Q: What is the target, and where is its site?

A: It is SdhE, an FAD assembly factor from Thiomicrorhabdus, or possibly one domain of it. The site spans helices and loops, mixing hydrophobic and charged side chains.

Q: The target sequence is: MNDMESQQSFEIWKKQMRFAAKRGNLETELLLVKFINQLQFYPQEDRQHLQQLLAQSDQDLFCWLLQASEHVDPACDDSIPAQFRSLIQQIKTVYLS

The starting antibody Fv is: VH: EVQLVESGGGLVQPGGSLRLSCAASEFTISFNLMSWVRQAPGKGLEWVSVIYIVGSTKYADSVKGRFTISRDNSKNTLYLQMNSLRAEDTGVYYCARMGSSESGYWGQGTLVTVSS VL: DIQMTQSPSSLSASVGDRVTITCQASQDVGDYLNWYQQKPGKAPKLLIFDATNLVTGVPSRFSASGSGTDFTFTISSLQPEDIATYYCHQFLKLPFTFGQGTRLEIK

Here is the predicted structure of the unmutated complex.
């Protein structure tokens, strides 16, 4: 498979993920879009994993990804499914950098 | 119903200070991306500042170092502290909840006049 | 900074005319673009969100299209209550810039 066809498939996947990131809370959406936009290559397992995270509810993603600095709820961190902990940390790191 | 009510505008001399307030009802300020937007008389809209849910703040270059956005969750109120005011800061200041889809909302504005 | 350039800056048209306003971004903003209507003495009102979507309750004569850098706002049949200034606004990248506005008047 040539690099141009692989890159086109990856860019199509990124567009699909940006659409999947749309939701009611704007900061949640912009946080997710920032992460998607900076991806250059992403293995198939990681692509499926991100797609699974994006399918979670707005309330869960808000709780896991965004906490106001003056209102921290430790139950939100405790509620993060183990399978998403590393991915959530990566997303937060990109957003806060 | 959602309401955003700005206050604290008025007449001030150049070099002076004002603090604008924006009281919110029917939603929690700290769970939303909040901005100040201004409009000089007869001119267009200009974004001024944003406070993110995570607490980070950002400013337009024209106000950086002089203006500070903040919020007080116990009063559900957004603030804009404006120092070292200049004539070009004159305008109506709007408080806005920035929203995805249809969830954005603007207040009615408060007038700031900087004049000797 | 992403520059948002609206055309035209002002426009005079008759009731029933089709009105078209364009907005060009200096960088790709995807569909993170809103259109606002501002009537004299009032706060801006959201008409179109995410480049193409009509806000619930806004008359169907309003529409918009585009993505990336080139955006179009259309009033299919101008009505007297449409006298206003119209703004495009990108909210992908700081600073969240507005177009300079298009003032629409009835002949």
């Amino acid at each position: 498979m040539n690099d141009m066809e692989s890159q086109q498939s990856f860019e199509i996947w990124k567009k699909q993920m940006r659409f999947a990131a749309k939701r009611g809370n704007l900061e949640t959406e912009l946080l997710l879009v920032k992460f998607i936009n900076q991806l250059q290559f992403y293995p198939q397992e990681d692509r499926q994993h991100l797609q699974q995270l994006l399918a979670q509810s707005d309330q869960d993603l808000f709780c896991w990804l965004l906490q106001a600095s003056e209102h921290v709820d430790p139950a939100c961190d405790d509620s993060i499914p183990a399978q998403f902990r590393s991915l959530i940390q990566q997303i937060k790191t990109v957003y806060l950098s | 119903e959602v309401q955003l009510v700005e206050s604290g505008g008025g007449l001030v001399q150049p070099g002076g200070s004002l603090r604008l307030s924006c009281a919110a009802s029917e939603f929690t300020i700290s769970f939303n991306l909040m901005s100040w937007v201004r409009q000089a008389p007869g001119k267009g809209l200009e974004w001024v500042s944003v406070i993110y849910i995570v607490g980070s703040t950002k400013y337009a270059d024209s106000v950086k170092g002089r203006f500070t956005i903040s919020r007080d969750n116990s009063k559900n109120t957004l603030y804009l502290q404006m120092n070292s005011l200049r004539a070009e800061d004159t305008g109506v200041y709007y408080c806005a909840r920035m929203g995805s889809s249809e969830s954005g909302y603007w207040g009615q504005g408060t007038l700031v006049t900087v004049s000797s | 900074d992403i520059q948002m350039t609206q055309s035209p800056s002002s426009l005079s048209a008759s009731v029933g005319d089709r009105v078209t306003i364009t907005c060009q971004a200096s960088q790709d903003v995807g569909d993170y673009l809103n259109w606002y209507q501002q009537k004299p003495g009032k706060a801006p009102k959201l008409l179109i969100f995410d480049a193409t979507n009509l806000v619930t309750g806004v008359p169907s004569r309003f529409s918009a299209s585009g993505s990336g850098t080139d955006f179009t706002f259309t009033i299919s049949s101008l009505q007297p209550e449409d006298i206003a200034t119209y703004y495009c606004h990108q909210f992908l990248k700081l600073p969240f810039t507005f177009g300079q506005g298009t003032r629409l008047e009835i002949k």

How do they meet?

A: All structures and effects on binding here come from prediction, with no laboratory measurement behind them. HC and LC mark the antibody's heavy and light chains, each numbered sequentially. HC loops lie against target N25, L26, E27, F62 and L66, while LC loops reach target K22, L26, E29, L30 and V33. This design is the first incumbent, the best so far, on which mutations are made and judged.

Q: HC V54 in CDR-H2 packs against target L66, and HC S100 in CDR-H3 hydrogen-bonds to target E29. What does HC V54->L / HC S100->D do?

A: It is predicted to diminish binding, and no reliable pose emerges. Aspartate may be repelled by target E29, though either mutation could be responsible.

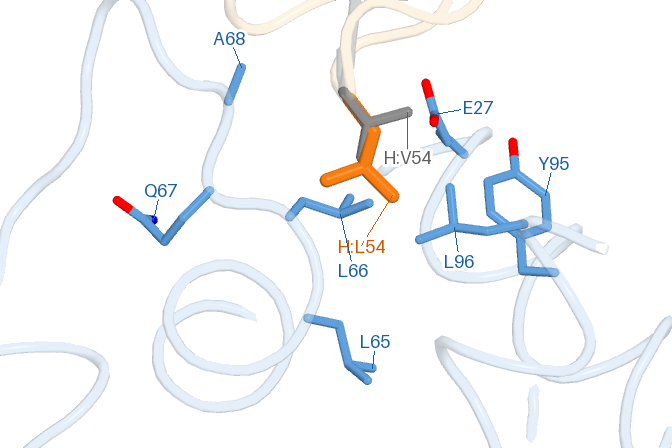
HC V54->L near target E27, L66 and Y95, with the old side chain gray, the new one orange and target residues blue. Here and below, any dashes link polar atoms that lie close in one sampled model; the text goes by what most predictions agree on, which may be fewer bonds.

Q: Next is HC F31->E / HC L33->R / HC I53->L / LC F91->A. HC F31 and HC I53 touch target F62 and form backbone hydrogen bonds with target N25 and E27, respectively. HC L33 and LC F91 rest on target L26.

A: These are predicted to destabilize the complex greatly, leaving its arrangement uncertain. Putting charges against hydrophobic residues while shrinking LC F91 plausibly spoils the packing.

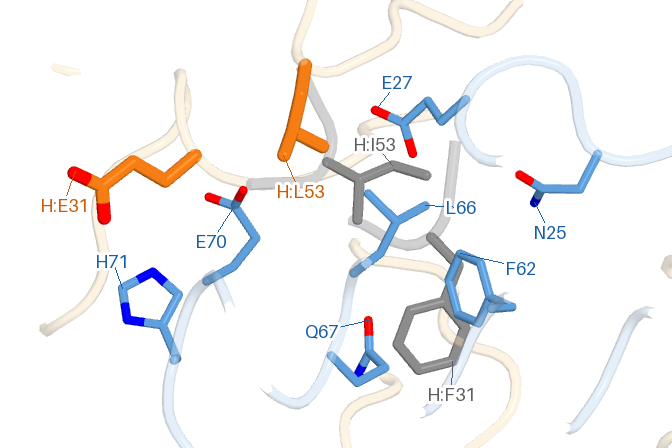
HC I53->L / HC F31->E near target N25, E27, F62 and L66.

Q: What about HC F31->N / HC I53->V / LC G30->L / LC K93->E? The HC pair contacts target N25, E27, F62 and L66; neither LC residue has a steady partner.

A: This set is predicted to boost binding and becomes the incumbent. HC N31 and HC V53 keep the backbone hydrogen bonds and target F62 contacts, although packing on target L66 goes. LC L30 grazes target R18, V33 and N37, and LC E93 has no steady partner. The contacts offer no clear explanation.

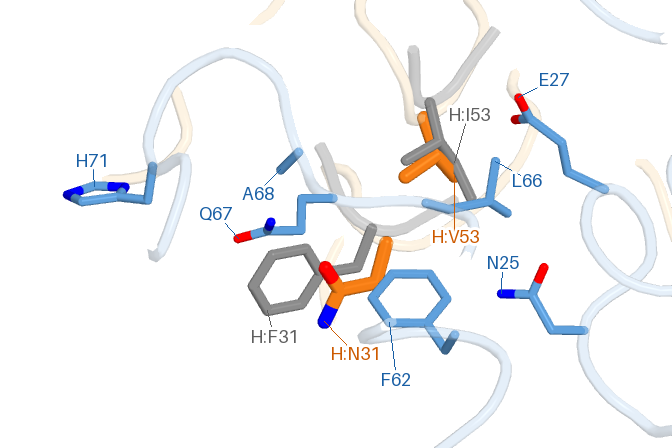
HC I53->V / HC F31->N near target N25, E27, F62 and L66.

Q: HC N31 and HC V53 flank target F62, LC L30 grazes target V33, and LC D50 brushes target K22. How does HC N31->D / HC V53->Y / LC L30->F / LC D50->I fare?

A: It is predicted to diminish binding sharply, with no trustworthy pose. Tyrosine may crowd the space beside target F62, but the other mutations could contribute.

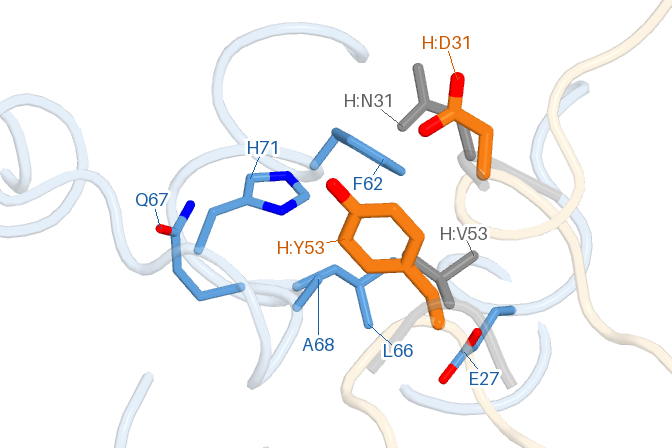
HC V53->Y / HC N31->D near target E27, F62 and L66.

Q: Consider HC S30->M / HC V53->Y / HC G99->I / HC S100->Y. HC S30 skims target A68 and E70, and HC G99 skims L26. HC V53 packs on target E27 and F62, and HC S100 bonds to E29.

A: The combination is predicted to destabilize the complex severely, and the antibody cannot be placed with confidence. Every replacement is larger, so crowding is a reasonable guess.

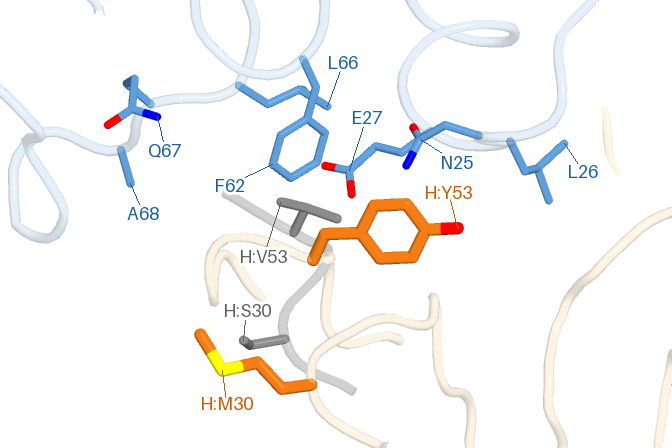
HC V53->Y / HC S30->M near target E27, F62 and A68.

Q: And HC S103->Y / LC Y32->K? HC S103 lightly contacts target G24. LC Y32 in CDR-L1 hydrogen-bonds to target E29 and lies against E29, L30 and V33.

A: Binding is predicted to stay about the same, so the incumbent stands. HC Y103 makes no steady contact. LC K32 forms a salt bridge with target E29 but loses the L30 and V33 packing and sits near positively charged K22. These effects may cancel.

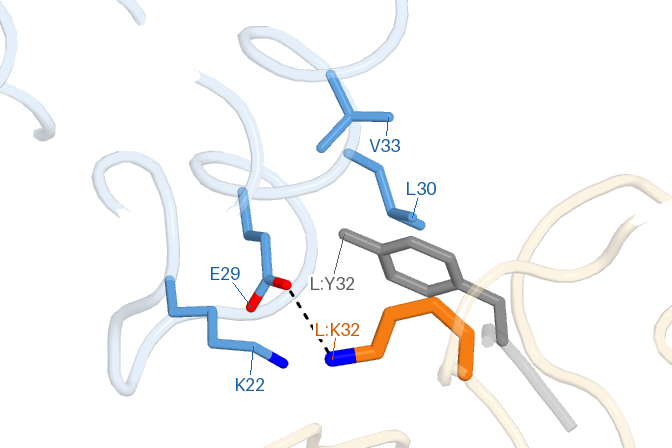
LC Y32->K near target K22, E29, L30 and V33.

Q: With HC V53 on target E27 and F62, and HC S100 bonded to target E29, what follows from HC V53->H / HC S100->Y?

A: The pair is predicted to diminish binding greatly. HC H53 keeps its backbone bond but stops packing on target E27. HC Y100 trades target E29 for L26 and the R23 backbone. HC N31 also loses target N25 and F62, suggesting that the added bulk displaces a neighboring loop.

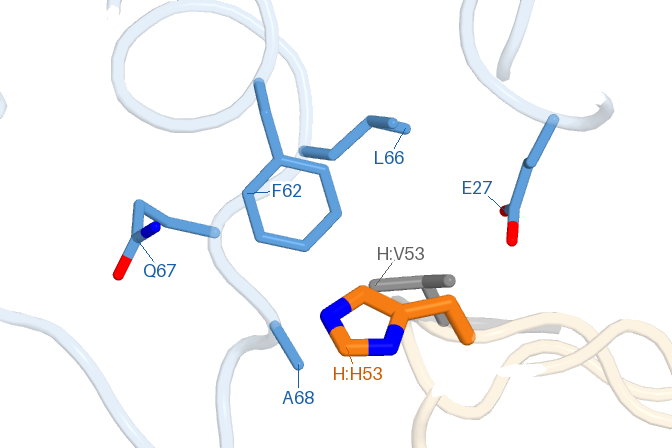
HC V53->H near target E27, F62 and L66.

Q: Take HC V54->L / HC G99->S / HC G104->Q / LC F91->L. HC V54 rests on target L66, and HC G104 has no steady partner. Target L26 is grazed by HC G99 and packed against by LC F91.

A: Together they are predicted to destabilize the complex. HC L54 adds target Y95 and HC V53 regains L66, but LC L91 only brushes target L26 and L30, and framework HC R71 stops packing on target E70. The losses may outweigh the gains, with no single cause evident.

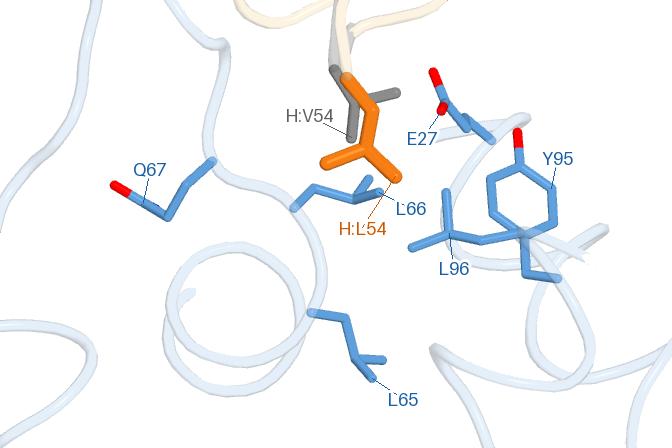
HC V54->L near target E27, L66 and Y95.

Q: From those same contacts, HC V54 on target L66 and HC G99 beside target L26, what does HC V54->R / HC G99->S give?

A: It is predicted to stabilize the complex and takes over as incumbent. HC R54 keeps target L66 and hydrogen-bonds to the K92 backbone, despite their like charges. HC S99 still just grazes target L26. HC V53 regains target L66, and LC L92 and LC E93 engage target K34, while LC D31 loses its salt bridge to K22. Arginine's reach and polar tip probably help.

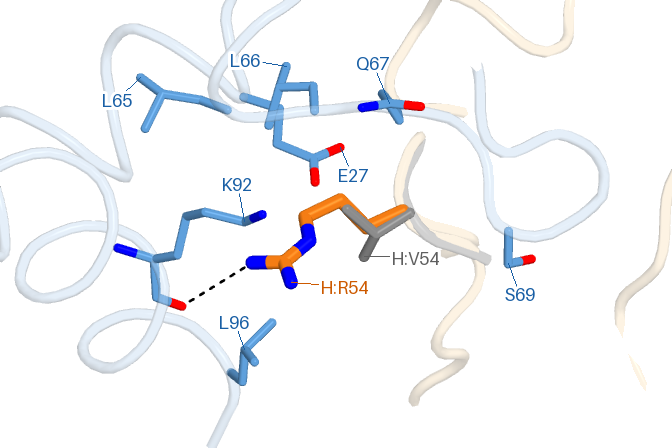
HC V54->R near target E27, L66 and K92.

Q: Now HC Y52->S / HC S56->T / HC G104->T / LC F91->L. HC Y52 lies against target E27 and Y95, and LC F91 against L26. The others lack steady contacts.

A: This design is predicted to boost binding, making it the incumbent. HC S52 and LC L91 touch the target only lightly, and neither threonine finds a steady partner. However, HC R54 gains a salt bridge with target E27, packing on L31 and a hydrogen bond to the V94 backbone. Removing the tyrosine may make room for it. LC L92 loses its bond to target K34.

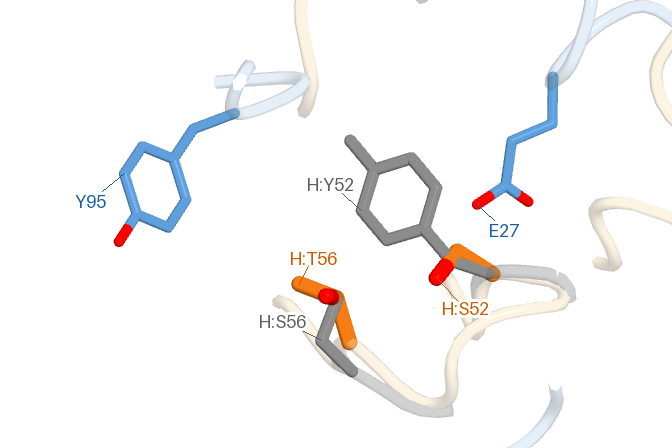
HC Y52->S / HC S56->T near target E27 and Y95.

Q: HC G55 has no steady contact, while LC Y32 meets target E29, L30 and V33. What about HC G55->D / LC Y32->E?

A: The pair is predicted to diminish binding. LC E32 forms a salt bridge with target K22 but faces the like charge of E29. HC D55 finds no partner, and its neighbor HC R54 loses a backbone bond to target E27. Repulsion or a disturbed loop could each explain it.

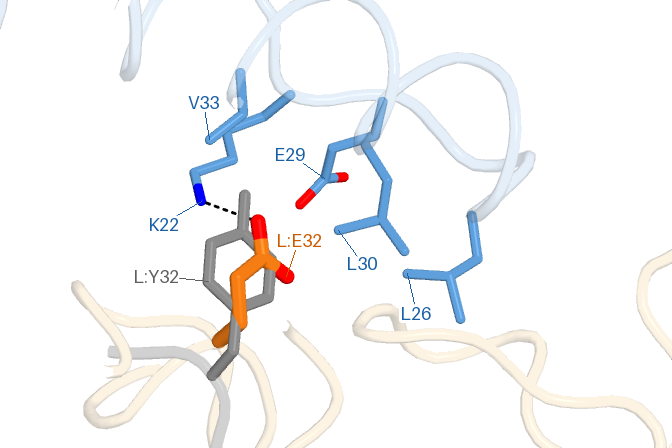
LC Y32->E near target K22, E29, L30 and V33.

Q: LC L91 in CDR-L3 only brushes target L26 and L30. What happens with LC L91->G?

A: Alone, it is predicted to destabilize the complex. The light contacts persist, so they do not explain this. Leucine may fill space or steady the loop in a way glycine cannot.

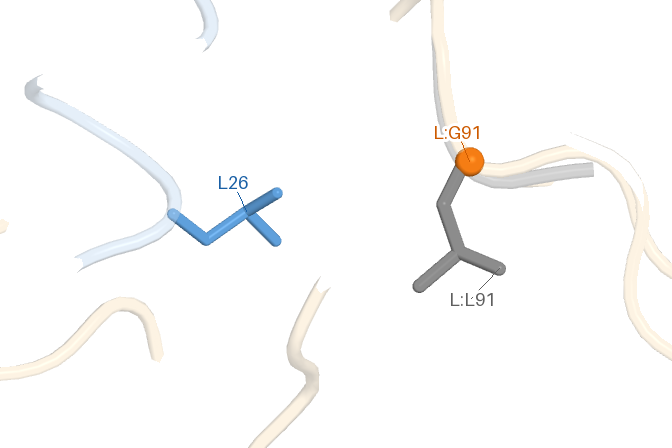
LC L91->G near target L26.

Q: HC R54 bonds to target E27 and the K92 and V94 backbones, and lies along L31 and L66. How does HC R54->L compare?

A: This single mutation is predicted to diminish binding sharply. Leucine packs on target L66 and Y95 but makes none of those bonds, and LC L94 loses its packing on target L96. Hydrophobic contact apparently cannot replace arginine's polar network.

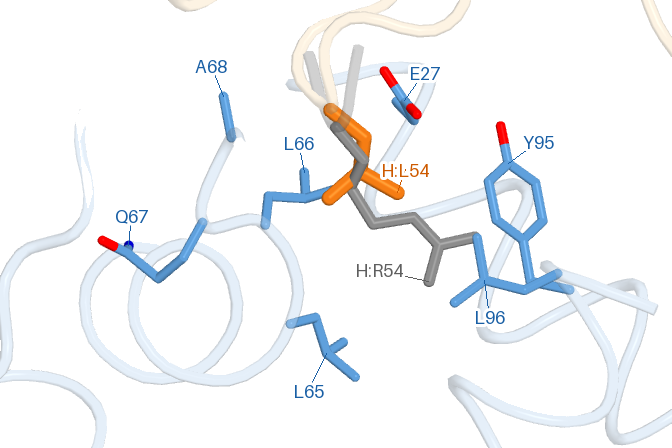
HC R54->L near target E27, L66, Y95 and L96.

Q: In this incumbent, HC S100 grazes target L26 and E29, and LC L92 grazes target L30, K34 and L96. And HC S100->F / LC L92->M?

A: They are predicted to destabilize the complex. HC F100 packs on target L26, E29 and L30, and LC M92 makes a backbone bond with K34. But HC L33 and LC Y32 lose some packing, and LC E93 loses its salt bridge to target K34. The ring may push its neighbors aside.

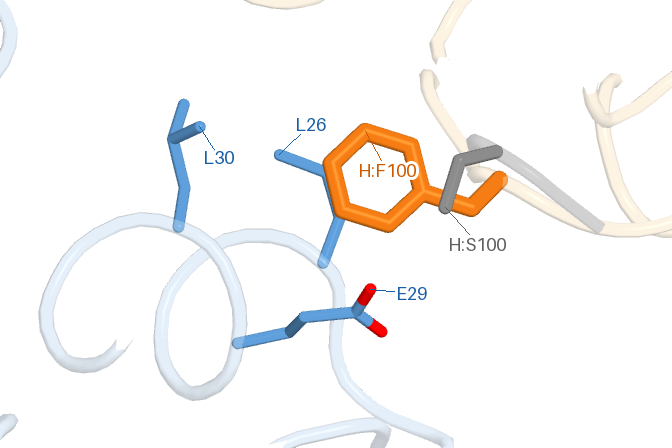
HC S100->F near target L26, E29 and L30.

Q: What of HC L33->R / HC S52->G / HC V53->F / LC L91->V? The HC residues all touch target E27, with HC V53 also on F62 and L66. HC L33 and LC L91 touch target L26.

A: That set is predicted to diminish binding heavily and yields no dependable pose. A charge against target L26 and a ring at HC 53 are plausible causes, though neither is isolated.

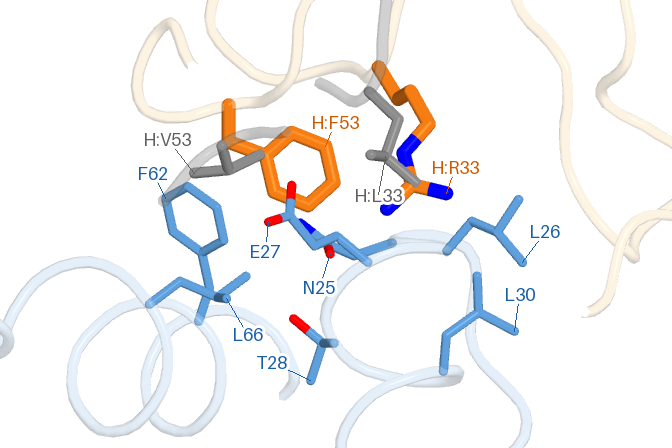
HC V53->F / HC L33->R near target L26, E27, F62 and L66.

Q: HC L33 in CDR-H1 rests on target L26 and E27. What does HC L33->Y do?

A: It is predicted to destabilize the complex greatly. Tyrosine keeps both contacts and adds a hydrogen bond to target Y95, but HC R54 loses its bonds to target E27 and its packing on L31. The larger side chain seems to dislodge the arginine.

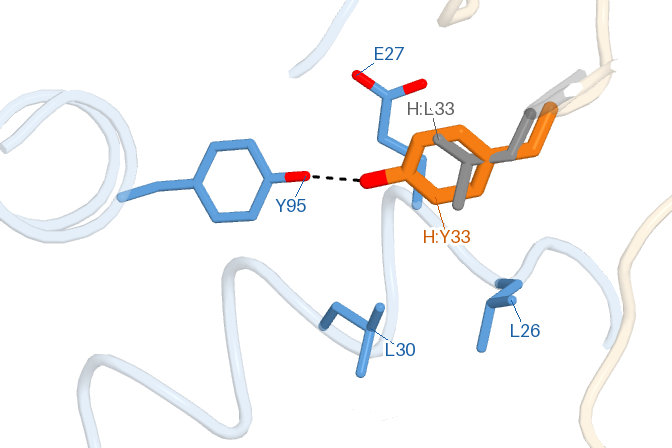
HC L33->Y near target L26, E27 and Y95.

Q: HC M98 in CDR-H3 makes only glancing contact with target L26. What about HC M98->F?

A: The mutation is predicted to boost binding and is kept. Phenylalanine also just grazes target L26, so the contacts do not explain the gain. It might brace the antibody's own loops.

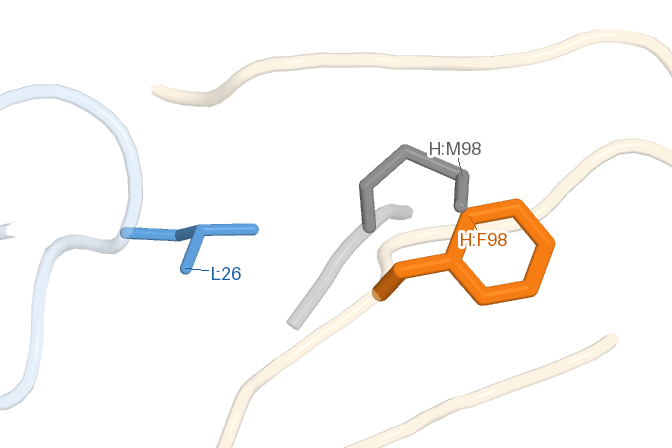
HC M98->F near target L26.

Q: Which design is best overall?

A: That one, which is predicted to stabilize the complex greatly relative to the start and has a confidently modelled interface. It carries HC F31->N / HC Y52->S / HC I53->V / HC V54->R / HC S56->T / HC M98->F / HC G99->S / HC G104->T / LC G30->L / LC F91->L / LC K93->E.

Its sequence is: VH: EVQLVESGGGLVQPGGSLRLSCAASEFTISNNLMSWVRQAPGKGLEWVSVISVRGTTKYADSVKGRFTISRDNSKNTLYLQMNSLRAEDTGVYYCARFSSSESTYWGQGTLVTVSS VL: DIQMTQSPSSLSASVGDRVTITCQASQDVLDYLNWYQQKPGKAPKLLIFDATNLVTGVPSRFSASGSGTDFTFTISSLQPEDIATYYCHQLLELPFTFGQGTRLEIK

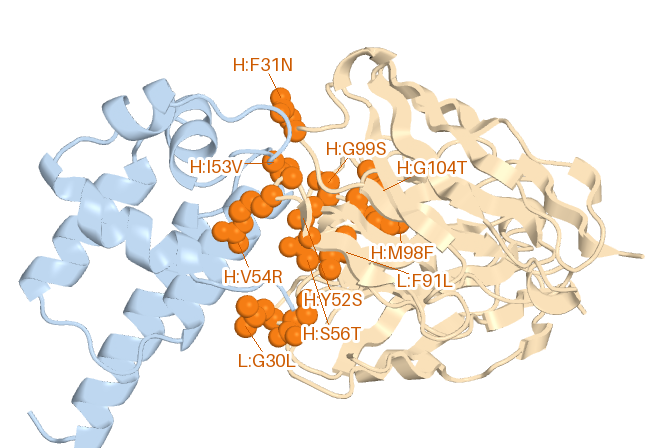
The final complex, with the target pale blue, the binder pale orange and side chains that differ from the start as orange spheres.

Q: What does this target want from a binder?

A: The predictions favor arginine at HC 54, pairing with target E27 and reaching the K92 and V94 backbones. Around it they favor modest side chains: leucine at HC 33 on target L26, serine at HC 52, and valine at HC 53 on target F62 and L66. Phenylalanine is preferred to methionine at HC 98, and leucine to glycine at LC 91.

In the best model, HC N31 hydrogen-bonds through the backbone to target N25, while HC S100 and LC Y32 bond to target E29. LC F96 covers target L26 and L30. Salt bridges join LC D50, LC E93 and HC R71 to target K22, K34 and E70, respectively, though their individual worth is untested.

The predictions disfavor leucine at HC 54 and tyrosine at HC 33. Less certainly, since other mutations came along, they disfavor rings at HC 53 or HC 100, arginine at HC 33, and acidic residues facing target E29.